Researcher: A tyrosine flanked by two more tyrosines sits on a strand of the target, a PqqD family protein. The binder is a nanobody, and numbering runs sequentially along each chain rather than following an antibody scheme.

The target sequence: MNRQQRYHIPDYVLFQQLENETVLLNLEDGYYYGLDDLGTRIWQMLKQGDSLGECLEWILENYEVSPEQAEKDLEALIRHMTEKGLIEPAGS

The starting nanobody: QVQLVESGGALVQPGGSLRLSCAASGFDIYFSAMRWYRQAPGKEREWVAGMSAITGRTSYEDSVKGRFTISRDDARNTVYLQMNSLKPEDTAVYYCNVRIGRDYWGQGTQVTVSS

Computed backbone of the complex, before any changes:
């Protein structure tokens, strides 16, 4: 994991924040994506320019999880979001 | 469009096992909390099991703990409910559920536990 990596949200991804969830619409594939409380927080952090390292630190401060498991979960989340076109690496 | 299609319901004897499937389309189940509900004749729909988005943490209604297991297959975009040690009181229509701004439901699949 590159802990300094940052991301941005493509213009074709629309979002709506609801209480503890976020609904995304990817206009390019026409799919909806629902994020729960964890996914919403990470989404918000990425959207405001936080790095993966900052996201990982937040997970470790807010969840009872080992550092190894938190890194795996974050990497999987980032991979899935990237594959679905919901985020892009900054500088792309 | 968001769609959920349950399958796998059957007639089984008490003590038997059954695996239900919920095929999802129009969204990626990885990002969403997925839930199973059931509705017995004359009763309200009740929550049975849930799986959180992303990490996949599971939770269960007390009467099914240790007997039922929710799981997911991200590659197939499908959620499962493995039901073991089935009892007559498990007889119900089983529904898959997801919330993406609002609740979406499948049509349900009938499970009947009878000798």
């Amino acid at each position: 994991m590159n802990r300094q990596q940052r991301y941005h949200i493509p213009d074709y991804v629309l979002f709506q924040q609801l209480e503890n969830e976020t609904v995304l619409l990817n206009l390019e594939d026409g799919y909806y994506y629902g994020l729960d409380d964890l996914g919403t927080r990470i989404w918000q952090m990425l959207k405001q320019g936080d790095s993966l390292g900052e996201c990982l630190e937040w997970i470790l401060e807010n969840y009872e999880v080992s550092p190894e498991q938190a890194e795996k979960d974050l990497e999987a989340l980032i991979r899935h979001m990237t594959e679905k076109g919901l985020i892009e690496p900054a500088g792309s | 469009q968001v769609q959920l299609v349950e399958s796998g319901g059957a007639l089984v004897q008490p003590g038997g096992s059954l695996r239900l499937s919920c095929a999802a389309s129009g969204f990626d189940i990885y990002f969403s909390a997925m839930r199973w509900y059931r509705q017995a004749p004359g009763k309200e729909r009740e929550w049975v099991a849930g799986m959180s988005a992303i990490t996949g943490r599971t939770s269960y209604e007390d009467s099914v703990k240790g007997r039922f297991t929710i799981s997911r297959d991200d590659a197939r975009n499908t959620v499962y409910l493995q039901m073991n040690s089935l009892k007559p009181e498990d007889t119900a229509v089983y529904y898959c559920n997801v919330r993406i701004g609002r609740d979406y439901w499948g049509q349900g699949t009938q499970v009947t536990v009878s000798s």

Modeller: Every structure and binding effect we discuss is computed, and none is measured. Each mutant is compared with the parent sequence, meaning the best design so far.

Researcher: How would F27Y, Y30G and S32R, all in the nanobody's first binding loop, CDR1, change the interaction with the target?

Modeller: The starting nanobody has no reliable placement on the target, so the old residues have no contacts I can name. The swaps are predicted to weaken the interaction. The mutant's placement is also uncertain, and the parent sequence stays.

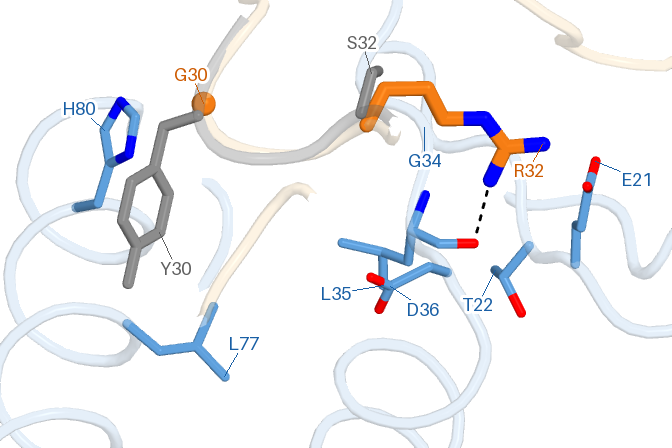
Binder swaps S32R and Y30G, with old side chains gray, new ones orange, and target residues, including G34, D36 and H80, blue. Here and below, any dashes link polar atoms that lie close in one sampled model; the discussion ignores those that don't recur across predictions.

Researcher: With Y30I in CDR1, plus I100V and G101N in CDR3, would the binder hold on more firmly?

Modeller: No, less firmly, by prediction. Two side chains shrink and a flexible glycine gains an amide, but without a dependable pose I can't say which matters.

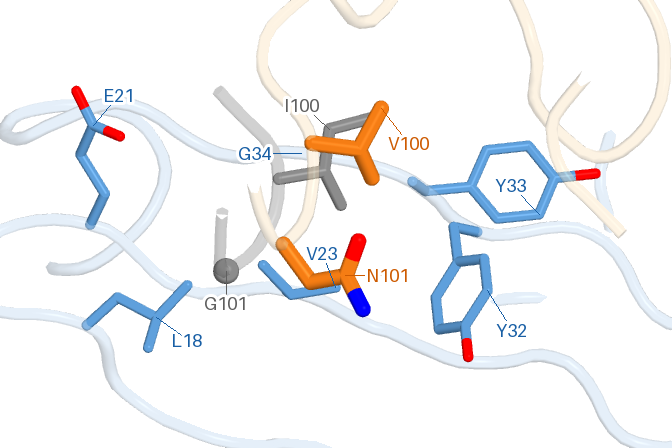
Binder swaps I100V and G101N, shown with target residues including E21, V23 and Y32.

Researcher: Does binding rise after F31E and G101R, which put an acid in CDR1 and a base in CDR3?

Modeller: No, predicted binding falls. Charges generally need partners to repay the cost of leaving water, but there are no trustworthy contacts here to test that explanation.

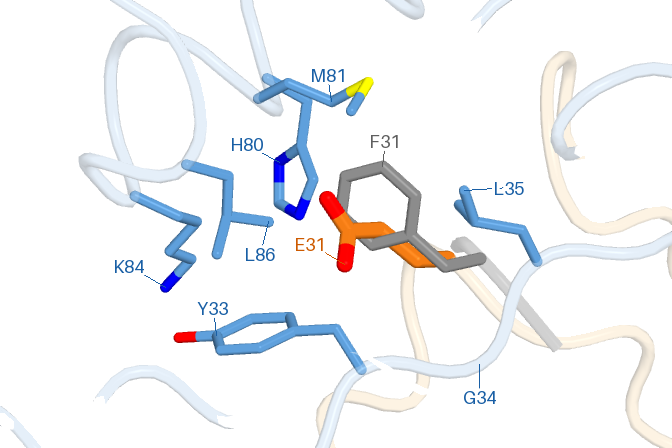
Binder swap F31E, with target residues including Y33, L35 and K84.

Researcher: Is the mutant with Y30F and F31D in CDR1 and R99Y in CDR3 better, worse or the same as the parent sequence?

Modeller: Worse, in the prediction. Both loops shift toward negative charge, but the binder still finds no definite position, so the cause is unclear.

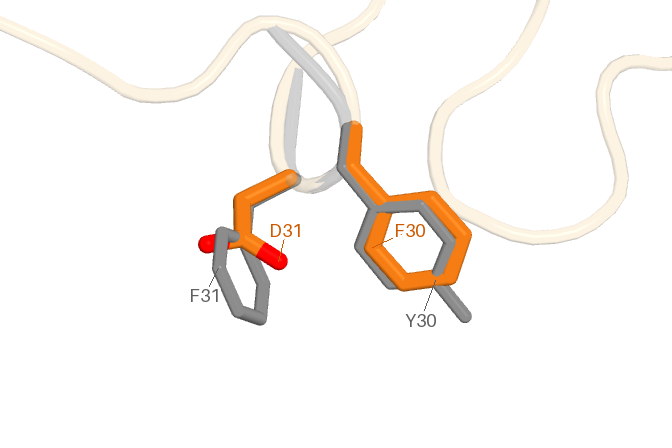
Binder swaps F31D and Y30F, with the old binder laid onto the new pose and no target residue near enough to draw.

Researcher: Is the CDR1 mutant with D28E and Y30P worse at binding than the parent sequence?

Modeller: Yes, it is expected to be worse. The acid grows longer and proline restricts the backbone. Either could alter the loop, though no settled pose shows how.

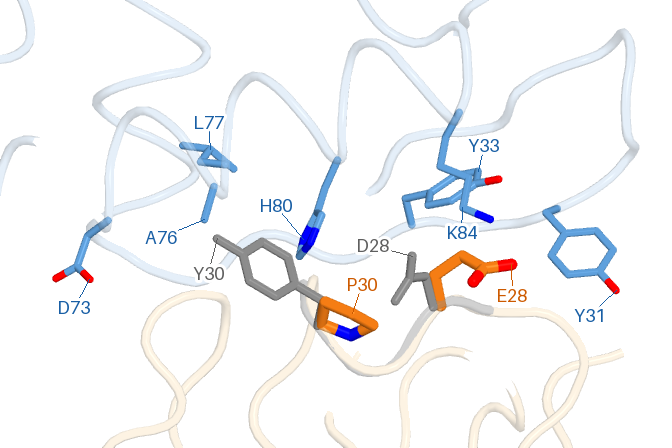
Binder swaps D28E and Y30P, with target residues including Y33, H80 and K84.

Researcher: Do G26D and Y30F in CDR1, with G101S in CDR3, compromise recognition of the target?

Modeller: Yes, modelled recognition suffers. Replacing two glycines reduces the loops' freedom, but the placement remains too uncertain to blame any one swap.

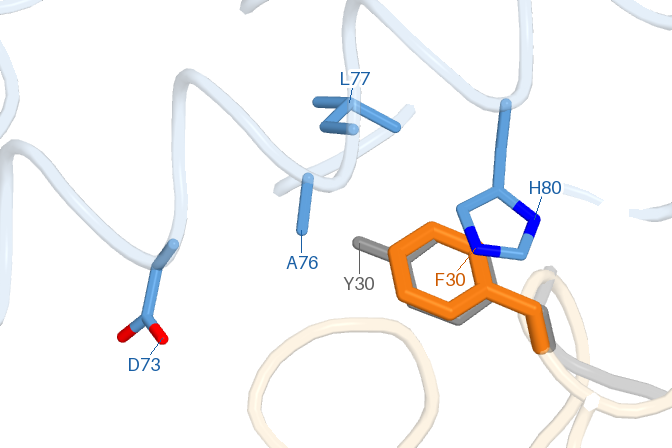
Binder swap Y30F, with target D73, A76, L77 and H80.

Researcher: How would Y30L and F31L, turning adjacent CDR1 aromatics into leucines, change the interaction?

Modeller: They are predicted to weaken it. Leucine is hydrophobic but lacks a flat ring. Whether that matters is unresolved, because this mutant has no clear pose either.

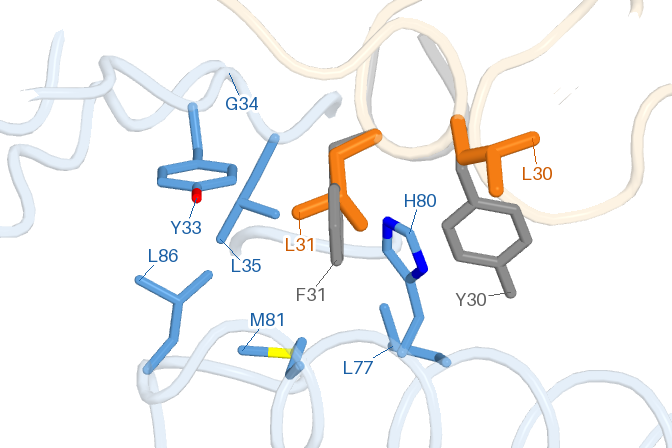
Binder swaps F31L and Y30L, with target residues including Y33, L35 and L77.

Researcher: Given F31Y in CDR1, with S52W and T55D in CDR2, would the binder grip more firmly?

Modeller: No, the computed grip is looser. The swaps add a hydroxyl, bulk and a charge, with no reliable contacts to explain the loss. The starting nanobody remains the parent sequence.

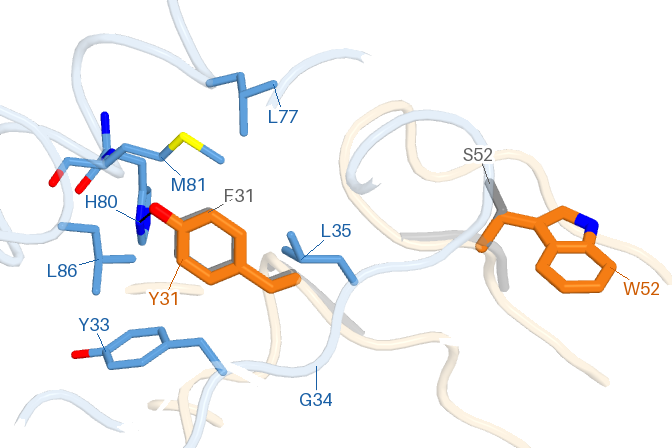
Binder swaps F31Y and S52W, with target residues including Y33, L35 and H80.

Researcher: Does binding rise after G26Y in CDR1 and A53G in CDR2, where neither old residue has an assignable contact?

Modeller: Yes, predicted binding rises sharply, and this becomes the parent sequence. The binder now has a defined pose. Its Y26 makes a backbone-to-backbone hydrogen bond with target Y32, the middle tyrosine of the three, and the backbone of its G53 bonds to target D36 in a loop. Pairing with the target strand may anchor CDR1, while losing a methyl may let CDR2 approach. The swaps arrive together, so neither gets sole credit.

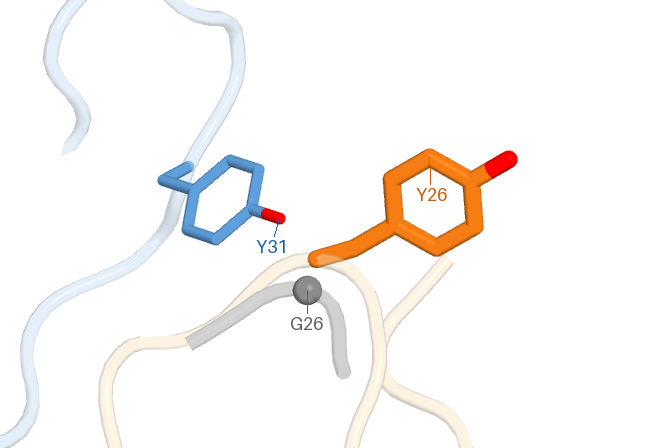
Binder swap G26Y, with target Y31.

Researcher: Binder F31, in CDR1, rests against target Y33, L35, L77, H80, M81 and L86. Is the F31V mutant better, worse or the same?

Modeller: Better, by prediction, and the swap is kept. Valine touches only target Y33 and L35. Binder D28 gives up a salt bridge to target K84, and instead lies against target H80 and hydrogen-bonds to it. Binder S32 loses its backbone-to-backbone bond with target G34. Perhaps the compact, branched valine lets the loop settle more comfortably between strand and helix, although the contacts alone don't explain the gain.

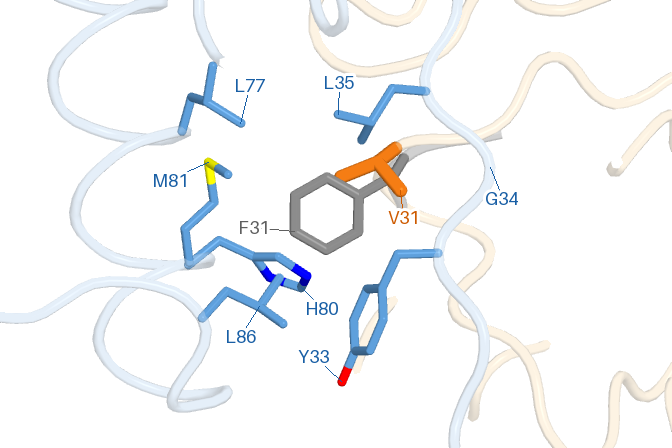
Binder swap F31V, with target residues including Y33, L35, H80 and M81.

Researcher: Binder Y30 in CDR1 leans on target L77 and H80, and binder I54 in CDR2 also meets L77. Is the mutant with Y30D and I54F worse at binding?

Modeller: Yes, it is predicted to be far worse, and it is dropped. The pose is no longer dependable. Aspartate may put a charge against a hydrophobic part of the helix, or phenylalanine may crowd it, and I can't separate the two.

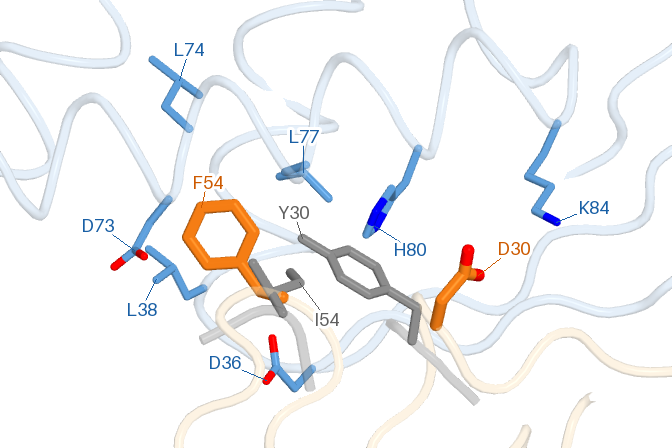
Binder swaps I54F and Y30D, with target residues including L38, L77 and H80.

Researcher: The backbone of binder G101, in CDR3, hydrogen-bonds to target E21. Does G101L compromise recognition?

Modeller: No, predicted recognition is about the same, so the parent sequence keeps glycine. Leucine trades that bond for packing against target V23. Binder V31 and I54 gain backbone hydrogen bonds to target D36, while binder I100 loses touch with target G34. The gains and losses plausibly cancel.

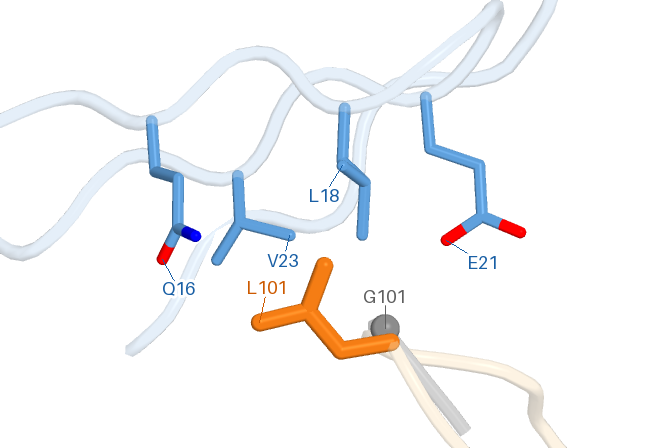
Binder swap G101L, with target Q16, L18, E21 and V23.

Researcher: Binder F27, in CDR1, lies against target Y32. How would F27W change the interaction?

Modeller: It is predicted to weaken it, so the parent sequence stands. Tryptophan keeps target Y32 and reaches target G34, and binder Y26 picks up target Y31. However, binder D28 stops packing against target H80. The larger ring may shift the loop toward the strand at the expense of its fit on the helix.

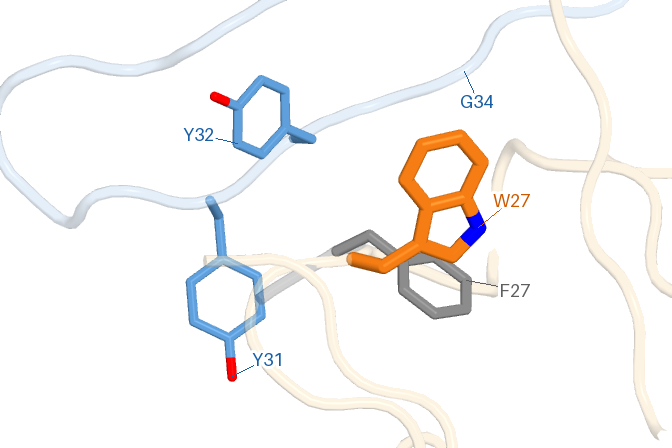
Binder swap F27W, with target Y31, Y32 and G34.

Researcher: Binder S32 in CDR1 hydrogen-bonds to the backbone of target G34, and binder S52 in CDR2 just grazes target D36. With S32E and S52T, would the binder hold more firmly?

Modeller: No, it is expected to hold far less firmly, and the pose becomes uncertain. Both serines stay. Glutamate is probably too long for that spot and cannot donate a hydrogen bond as serine does, but the threonine may contribute too.

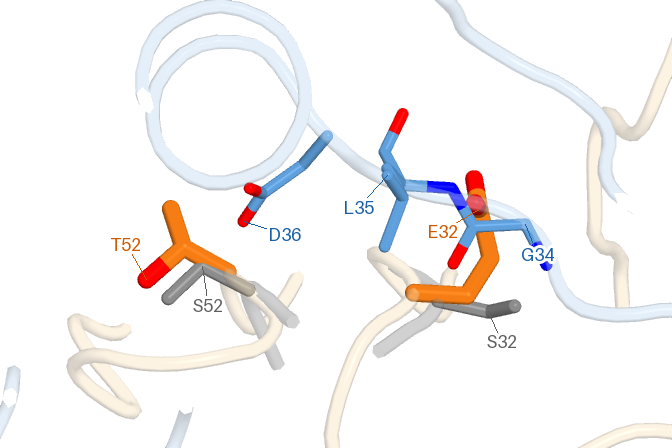
Binder swaps S32E and S52T, with target G34, L35 and D36.

Researcher: Binder A33 in CDR1 has no consistent contact, while binder I100 in CDR3 touches target V23 and G34. Does binding rise after A33P and I100L?

Modeller: Yes, computed binding rises, and both swaps enter the parent sequence. Proline sits against target D36, leucine contacts target Y32 in place of isoleucine's partners, and binder S32 now also nestles against target G34. Proline may steady the end of CDR1, and leucine's shape may suit the tyrosine ring. Their separate contributions are unknown.

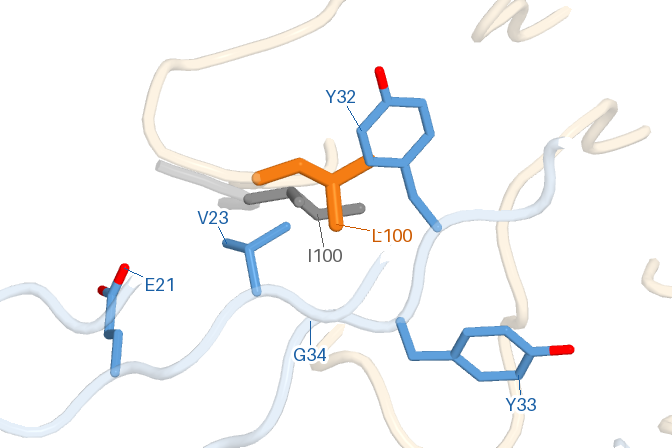
Binder swap I100L, with target residues including V23, Y32 and G34.

Researcher: In CDR1, binder F27 still meets target Y32, and binder S32 both touches and hydrogen-bonds to target G34. Is the mutant with F27R and S32N better, worse or the same?

Modeller: Far worse, by prediction, with no reliable pose, so neither swap is kept. Arginine replaces an aromatic partner for the tyrosine with a flexible, charged one, and asparagine may be too bulky so near the target backbone. Either could unseat the loop.

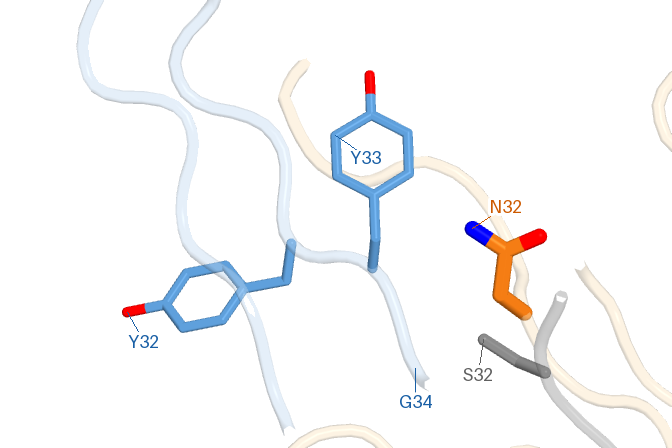
Binder swap S32N, with target Y32, Y33 and G34.

Researcher: Binder F27 and S32 have those same contacts, and binder Y30 rests on target L77 and H80. Is the CDR1 mutant with F27W, Y30F and S32T worse at binding?

Modeller: No, it is predicted to be better, and it becomes the parent sequence. Tryptophan stays on target Y32, phenylalanine meets target A76 and H80, and threonine preserves both interactions with target G34. Threonine retains a short reach to its hydroxyl, and the less polar ring at binder position 30 may suit the helix. F27W alone loses in an earlier parent sequence, so it may depend on its neighbours, or their gains may outweigh its cost. Y30F also appears in two losing mutants, with different partners, and no single swap can claim this gain.

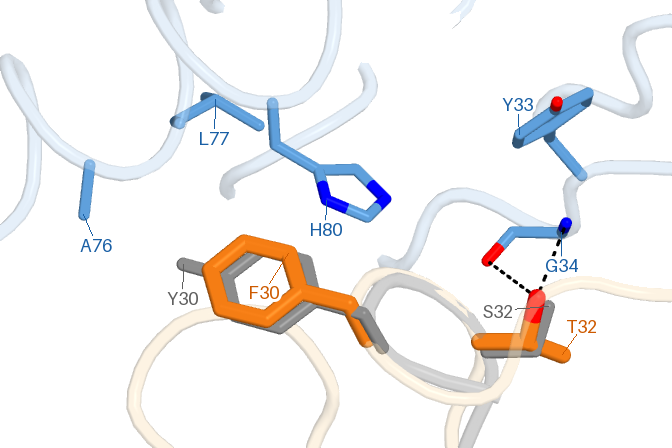
Binder swaps Y30F and S32T, with target residues including G34, A76 and H80.

Researcher: Which design is best overall?

Modeller: That one, with predicted binding far better than the start and a confidently modelled interface. It carries G26Y, F27W, Y30F, F31V, S32T, A33P, A53G and I100L.

Its sequence: QVQLVESGGALVQPGGSLRLSCAASYWDIFVTPMRWYRQAPGKEREWVAGMSGITGRTSYEDSVKGRFTISRDDARNTVYLQMNSLKPEDTAVYYCNVRLGRDYWGQGTQVTVSS

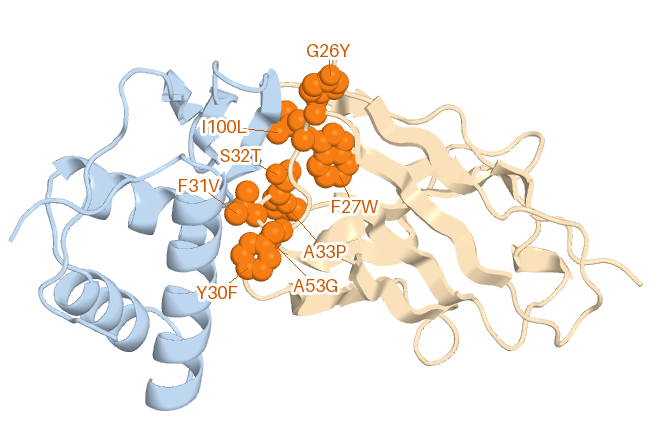
The whole final complex, with the target pale blue, the binder pale orange and side chains that differ from the start as orange spheres.

Researcher: What does this target want from a binder?

Modeller: The predictions favor a CDR1 that follows the target's tyrosine-rich strand while also touching the helix. Binder Y26 and D28 pair their backbones with target Y32, and binder V2, W27 and L100 surround that tyrosine with nonpolar surface. Binder Y26 also rests on target Y31.

Further along, they favor a compact hydrophobic residue at binder position 31, valine rather than phenylalanine, against target Y33 and L35. Binder position 32 suits a small hydroxyl side chain, serine or threonine, bonding to the backbone of target G34. Binder P33, which touches target D36, and G53 belong to favored pairs of swaps, though neither is isolated.

On the helix, the favored design sets an aromatic ring at binder position 30 against target A76 and H80, hydrogen-bonds binder D28 to that histidine, and places binder I54 on target L77. Elsewhere, binder R99 forms a salt bridge with target E21.

The predictions argue against charge at binder positions 27 and 30, larger polar side chains at 32, and extra bulk at 54. Each warning comes from combined swaps, so its individual weight is uncertain, but all of those mutants lose the defined pose.